Nanobody variants against a CheY-like receiver domain

A protein surface that mixes hydrophobic side chains with exposed backbone asks two things of a binder: cover the greasy groups, and replace the hydrogen bonds that the backbone would otherwise make with water. Here that surface belongs to the receiver domain of an alphaproteobacterial response regulator with CheY-like receiver, AAA-type ATPase and DNA-binding domains. All structures and binding outcomes below come from a prediction model, and none has been measured.

Target sequence: MSDGVVLIVEDETMILLDLESALEEAGFQVVGVRNAAEALAAFDPDPTRFKAVLTDIRLGPGQSGWEIARHLRRSNSTIPVVYMSGDSAVHWGAEGVPNSIMITKPFFLPQIITAVSQLLNARQAPETHI

Starting nanobody: EVQLVESGGGLVQPGGSLTLSCAASGFTSDINITAWYRQAPGKKRELVAGIDSGGKTYYDDSVKGRFTISRDNAKNSVYLQMNSLRAEDTAVYYCARYELTGNIWEPPVWGQGTLVTVSS

Modelled complex:
């Protein structure tokens, strides 16, 4: 009911379907959305519903993945965040939320599963300094 | 162990120049980015300039034409030449280095920062 639900934010339909399928095969429940408005609508009613968010940075009109992750962290301060980017990583240092992972496009689906699993394991582990 | 050491900060008058250095050690990736950020008191940290391992550069609009980022691979160092300095450039400047492993960017490694004060 609450275990393993991953929010996926990706405006390209084929990429979204591939991500949903891969995460489901790895045992996660998923909610896939295509833009920031849909992401916030899925998240805001129950901020504890999601165990992680996987978001593209550029999502067309509206808020970017940067703003989505910051919004989510206001209500769920430790939610694991994975960014997917086709652009340079230079903006991650100023825009990214702490303890996030950034994956460059094009990516391999197993790398996404590894990144999500790593962040979920780190969230459960005893506190370690970064 | 990886490490970044910034140097070159100081007090300078408006219109003056400074060169910041970011010396890296312990890094192993062929694909990487080094970038400079700055943070003034009470403001969020902002990107200033960046350079990747292939020499491609990025500049924030507020510094274009005044700042130049460069890389010396032999010394494993990145430099920020800051010309025509203004009071609003006053900040602590941080370098950060990003390394790509496979398709995953490793979390950035940050230096401790170097203070730049632009004042009469």
């Amino acid at each position: 009911m609450s275990d393993g639900v991953v929010l996926i934010v990706e405006d390209e339909t084929m990429i979204l379907l591939d991500l949903e399928s891969a995460l489901e095969e790895a045992g996660f429940q998923v909610v896939g959305v295509r833009n920031a408005a849909e992401a916030l609508a899925a998240f805001d009613p129950d901020p504890t519903r999601f165990k992680a968010v996987l978001t593209d940075i550029r999502l067309g009109p509206g808020q970017s993945g940067w703003e989505i992750a910051r919004h989510l962290r206001r209500s769920n301060s430790t939610i694991p965040v994975v960014y997917m980017s086709g652009d340079s990583a230079v903006h991650w240092g100023a825009e990214g939320v702490p303890n996030s992972i950034m994956i460059t496009k094009p990516f391999f689906l197993p790398q996404i599963i590894t990144a999500v699993s790593q962040l979920l394991n780190a969230r459960q582990a005893p506190e370690t300094h970064i | 162990e990886v490490q970044l050491v910034e140097s070159g900060g100081g007090l300078v008058q408006p219109g003056g120049s400074l060169t910041l250095s970011c010396a890296a050690s312990g890094f192993t990736s062929d694909i990487n980015i080094t970038a400079w950020y700055r943070q003034a008191p009470g403001k969020k940290r902002e990107l200033v300039a960046g350079i990747d391992s292939g020499g491609k550069t990025y500049y924030d609009d507020s510094v274009k034409g005044r700042f130049t980022i460069s890389r010396d691979n032999a010394k494993n160092s990145v430099y920020l030449q800051m010309n025509s300095l203004r009071a609003e450039d006053t900040a602590v400047y941080y370098c950060a280095r990003y390394e790509l492993t496979g398709n995953i960017w490793e979390p950035p490694v940050w230096g401790q920062g170097t203070l730049v004060t632009v004042s009469s």

Residues are numbered sequentially along each chain, not by an antibody scheme. In the starting model, the nanobody's framework and CDR loops cover a helical stretch from target A89 to A94, while CDR3 also runs along the strand bearing target M102 and T104. Each mutant is compared with the parent sequence, meaning the best design so far.

D52→N + N103→G ranks far worse, and the model cannot place it reliably. In the parent, CDR2's D52 has no steady partner, but CDR3's N103 hydrogen bonds to the backbone of target T104 and P106 and touches target F107 and Q111. Losing that side chain is the likelier cause, though the changes are not separated.

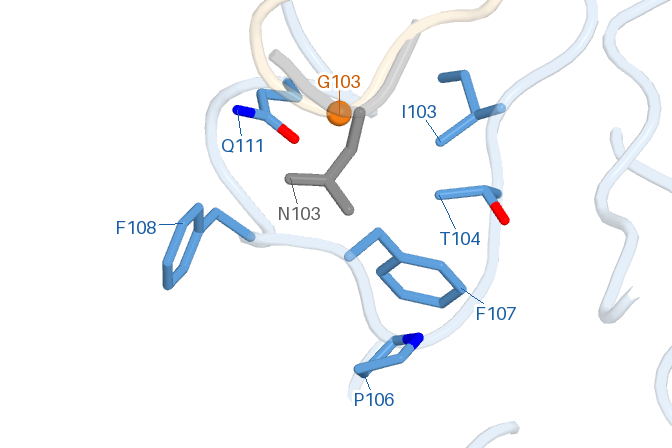
N103→G beside target T104, P106, F107 and Q111, with the old side chain in gray, the new residue in orange and the target in blue. Only one of the repeated predictions is pictured each time, with dashes for its possible hydrogen bonds; a bond that most other predictions lack is treated as absent in the text.

I33→L + Y58→M is much less likely to bind, by the model. CDR1's I33 originally meets target A89 and V90, and CDR2's Y58 meets target V90 and H91. Both replacements are hydrophobic, yet no dependable arrangement emerges, so greasiness alone seems insufficient here.

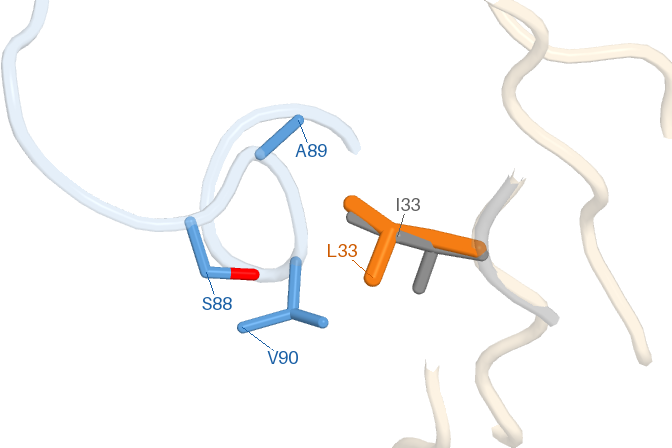
I33→L, laid onto the parent's pose, near target S88, A89 and V90.

With G102→P + P107→L, both in CDR3, the modelled interface deteriorates sharply and its geometry becomes uncertain. The old residues only graze target Q111 and W92, respectively, so contacts explain little. Adding one proline and removing another may alter the shapes the loop can take.

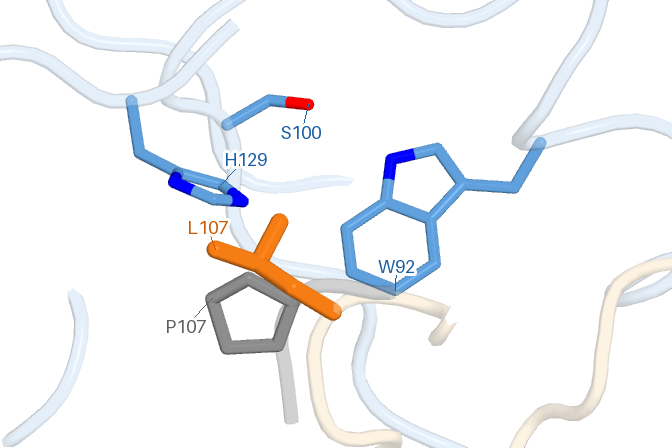
P107→L with target W92, S100 and H129.

The CDR3 mutant I104→V + W105→P is far inferior by the score and has no trustworthy placement. Binder I104 rests against target I103, while binder W105 covers target A89, W92 and M102 and forms a backbone hydrogen bond with the last. Proline lacks both the large ring and a backbone NH, making it the main suspect.

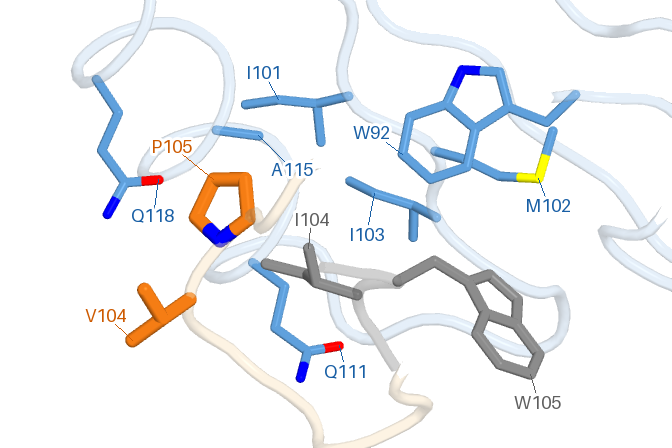
I104→V + W105→P, laid onto the parent's pose, near target W92, M102 and I103.

A35→L + G102→Y is predicted to destabilize the complex greatly. CDR1's A35 lightly touches target V90, as CDR3's G102 does target Q111. There may be too little room for larger side chains, but the mutant's structure is too uncertain to show a clash.

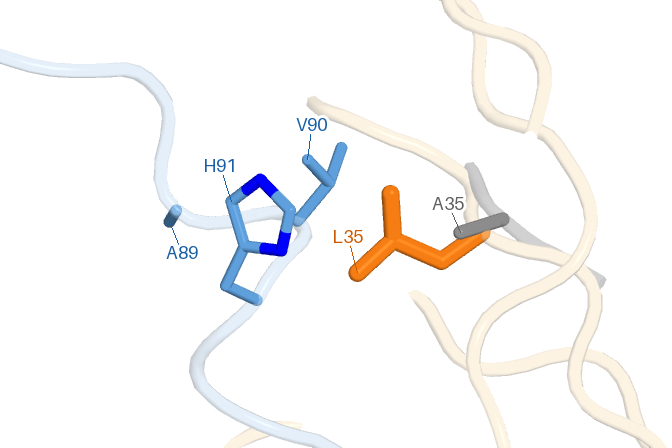
A35→L, laid onto the parent's pose, beside target A89, V90 and H91.

N103→H, alone in CDR3, ranks worse. Asparagine's contacts around target T104, P106 and Q111 give way to an unsettled model. Histidine can also form hydrogen bonds, but its rigid ring may fit this corner poorly.

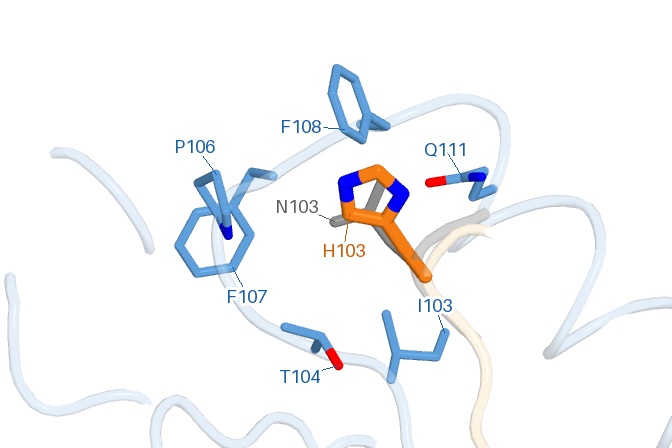
N103→H among target T104, P106, F107 and Q111.

By the model, L100→N + N103→S is far less likely to bind. Both CDR3 residues lie against target T104 in the parent, and the mutant finds no clear fit. Making one polar and shortening the other plausibly leaves that threonine less well covered.

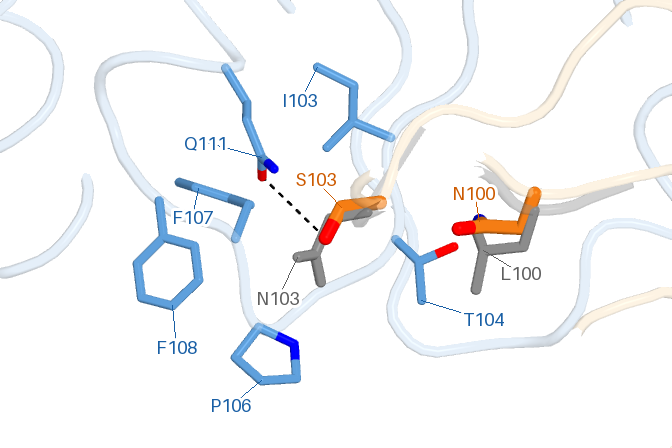
L100→N + N103→S near target T104, P106 and Q111.

I104→L + E106→D ranks about the same, so the parent sequence stays. In CDR3, the leucine touches target I101 where isoleucine touched target I103, and either acid just brushes target W92. Trading one hydrophobic contact for another on the same strand appears to cost little.

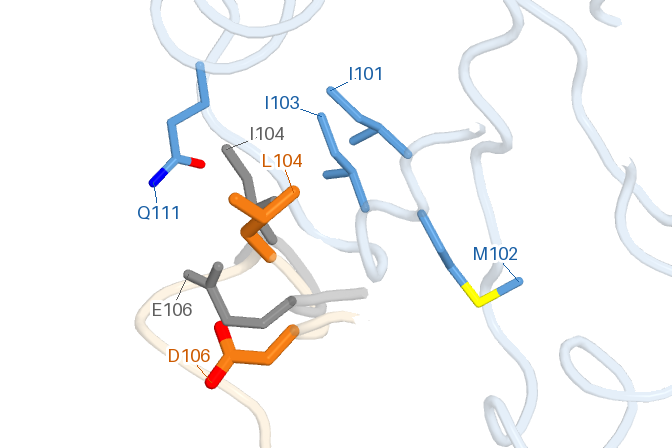
I104→L + E106→D with target I101, M102 and I103.

L100→F makes the modelled interface deteriorate severely. CDR3's leucine sits against target T104, whereas the phenylalanine mutant cannot be positioned with confidence. Since this single change keeps the position hydrophobic, the trouble is probably the ring's size or flat shape.

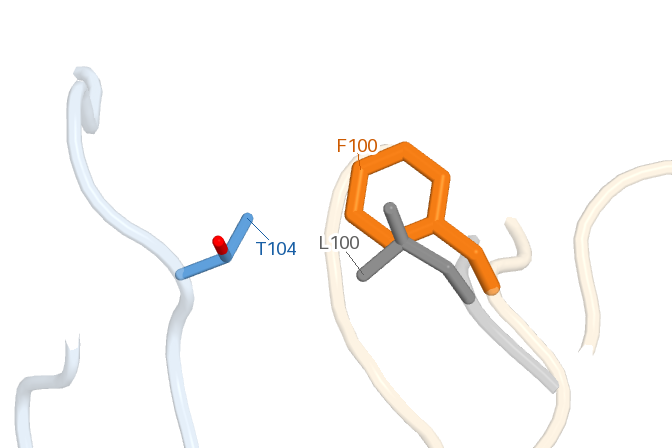
L100→F, laid onto the parent's pose, next to target T104.

I104→K + E106→F is inferior by the score, with no reliable structure. It puts a charge where CDR3 meets target I103, and a ring where glutamate skims target W92. Lysine may be costly against that hydrophobic strand, although phenylalanine could share the blame.

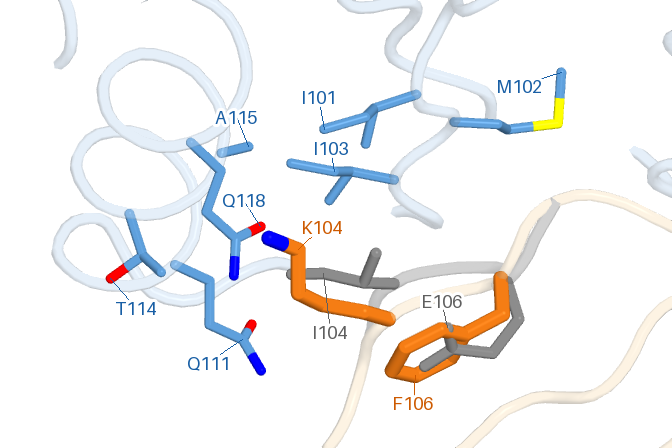
I104→K + E106→F, laid onto the parent's pose, near target I101, I103 and A115.

N103→I + I104→M is superior by the score and becomes the parent sequence. At CDR3 position 103, isoleucine gives up the bond to target P106 but keeps the backbone bond to target T104, and it touches target I103 and Q111. Binder position 104 shifts its contact from target I103 to target I101. Broader hydrophobic cover of the strand may explain the gain, which belongs to the pair.

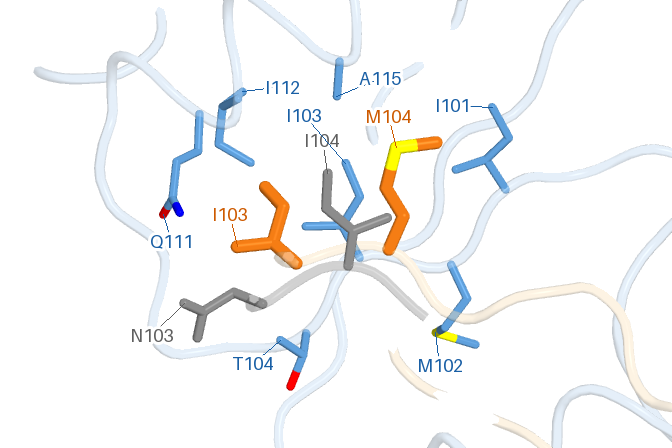
N103→I + I104→M against target I101, I103, T104 and Q111.

Y98→P + L100→G ranks far below this new parent, and its placement is unresolved. In CDR3, Y98 lies against target W92 and hydrogen bonds to the backbone of target G93, while L100 covers target T104. Removing both side chains probably weakens the hold on helix and strand together.

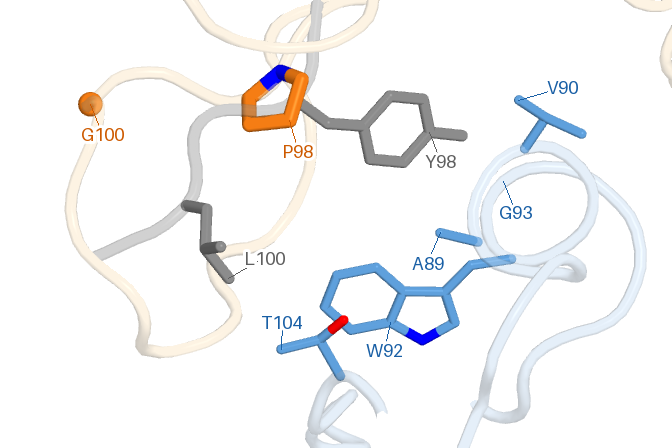
Y98→P + L100→G, laid onto the parent's pose, with target W92, G93 and T104.

With Y58→E, the modelled interface improves, and the change is carried forward. The CDR2 tyrosine's contact with target V90 is replaced by a hydrogen bond to target H91, whose imidazole is a natural partner for a carboxylate. Elsewhere, binder A35 settles against target V90, binder Y98 gains target A89 and V90, and binder L47 loses target H91. The benefit may come from both the new bond and this adjustment.

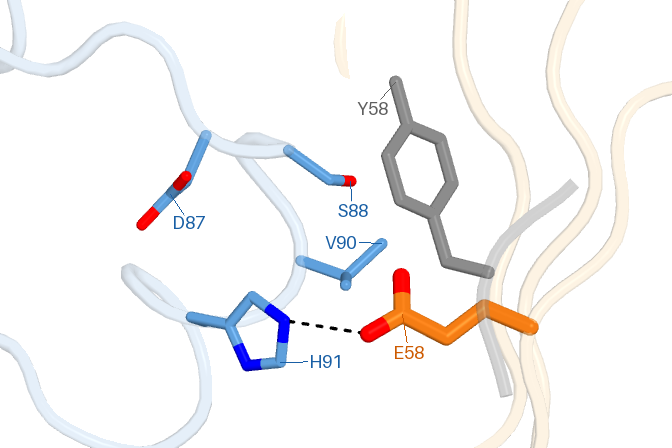
Y58→E near target D87, S88, V90 and H91.

A35→M + W105→S is predicted to destabilize the complex strongly, leaving no convincing arrangement. CDR1's alanine now sits against target V90, where methionine may crowd it. In CDR3, serine cannot span target A89, W92 and M102 as tryptophan does. Either change could account for the drop.

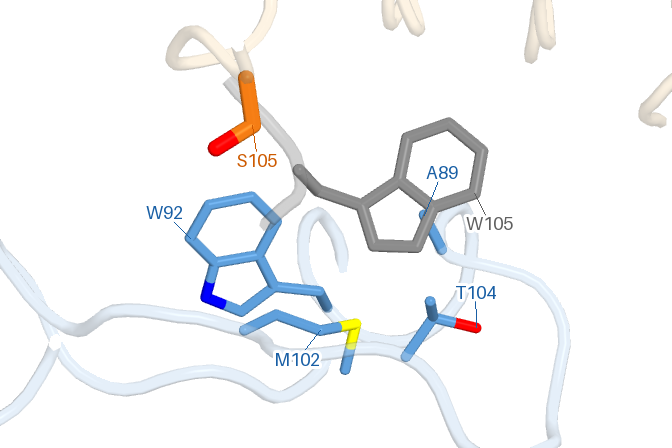
W105→S, laid onto the parent's pose, with target A89, W92 and M102.

I33→P + I103→N ranks better, and both changes enter the parent sequence. The restored CDR3 asparagine regains its bond to the backbone of target P106 and keeps target T104 and Q111, while giving up isoleucine's contacts with target I103 and F107. In CDR1, light contact with target S88, A89 and V90 narrows to V90 alone. Binder L47 and E58 close in on target H91, though framework K44 approaches the similarly charged target R70. Proline may help by stiffening CDR1, but its effect is not isolated.

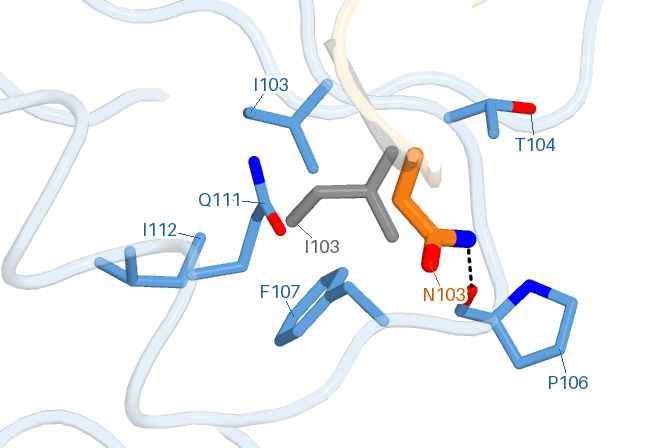
The binder's I103→N beside target I103, T104, P106 and Q111.

Y98→F + P108→D is much less likely to bind, by the model, and the nanobody docks differently. CDR3 position 98 leaves target A89, V90, W92 and G93 for target F108 and P110. Binder P108 had touched target W92 and I130, whereas aspartate finds no steady partner. The missing tyrosine hydroxyl, the new charge or both may undo the original fit.

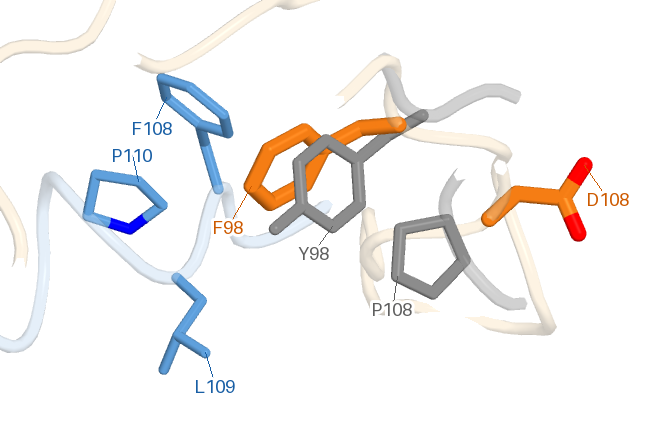
Y98→F + P108→D, with the old binder laid onto the new pose, near target F108, L109 and P110.

The best design overall carries I33→P + Y58→E + I104→M, with asparagine back at position 103. It ranks far better than the start, and its interface is predicted with confidence.

Final sequence: EVQLVESGGGLVQPGGSLTLSCAASGFTSDINPTAWYRQAPGKKRELVAGIDSGGKTEYDDSVKGRFTISRDNAKNSVYLQMNSLRAEDTAVYYCARYELTGNMWEPPVWGQGTLVTVSS

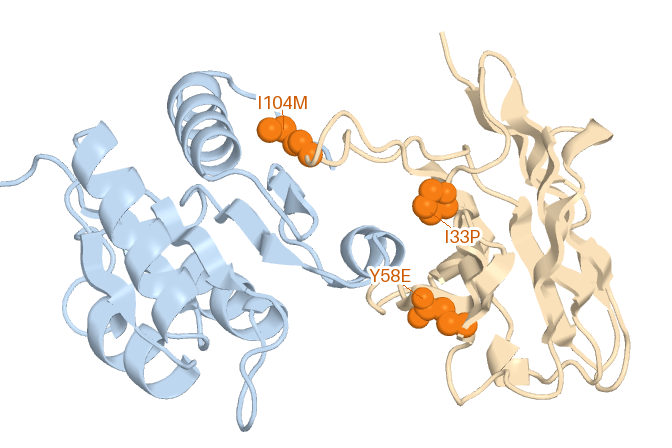
The whole final complex, with the target in pale blue, the binder in pale orange and side chains that differ from the start as orange spheres.

On this target's helix, the predictions favor aromatic cover combined with hydrogen bonds. Binder Y98 and W105 both meet target W92, binder Y37, R45 and Y98 bond to the backbone at target V90 or G93, and a glutamate at binder 58 pairs with target H91. Along the strand, they favor backbone bonds from binder 103 and 105, leucine at 100, and a methionine or similar aliphatic side chain at 104. Binder 103 accepts asparagine or isoleucine, depending on the accompanying changes.

The clearest things to avoid in the binder are phenylalanine at 100 and histidine at 103, each tested alone. With less certainty, the paired changes argue against bulk at 35, a very small residue at 103, a charge at 104 or 108, and replacing Y98, G102 or W105.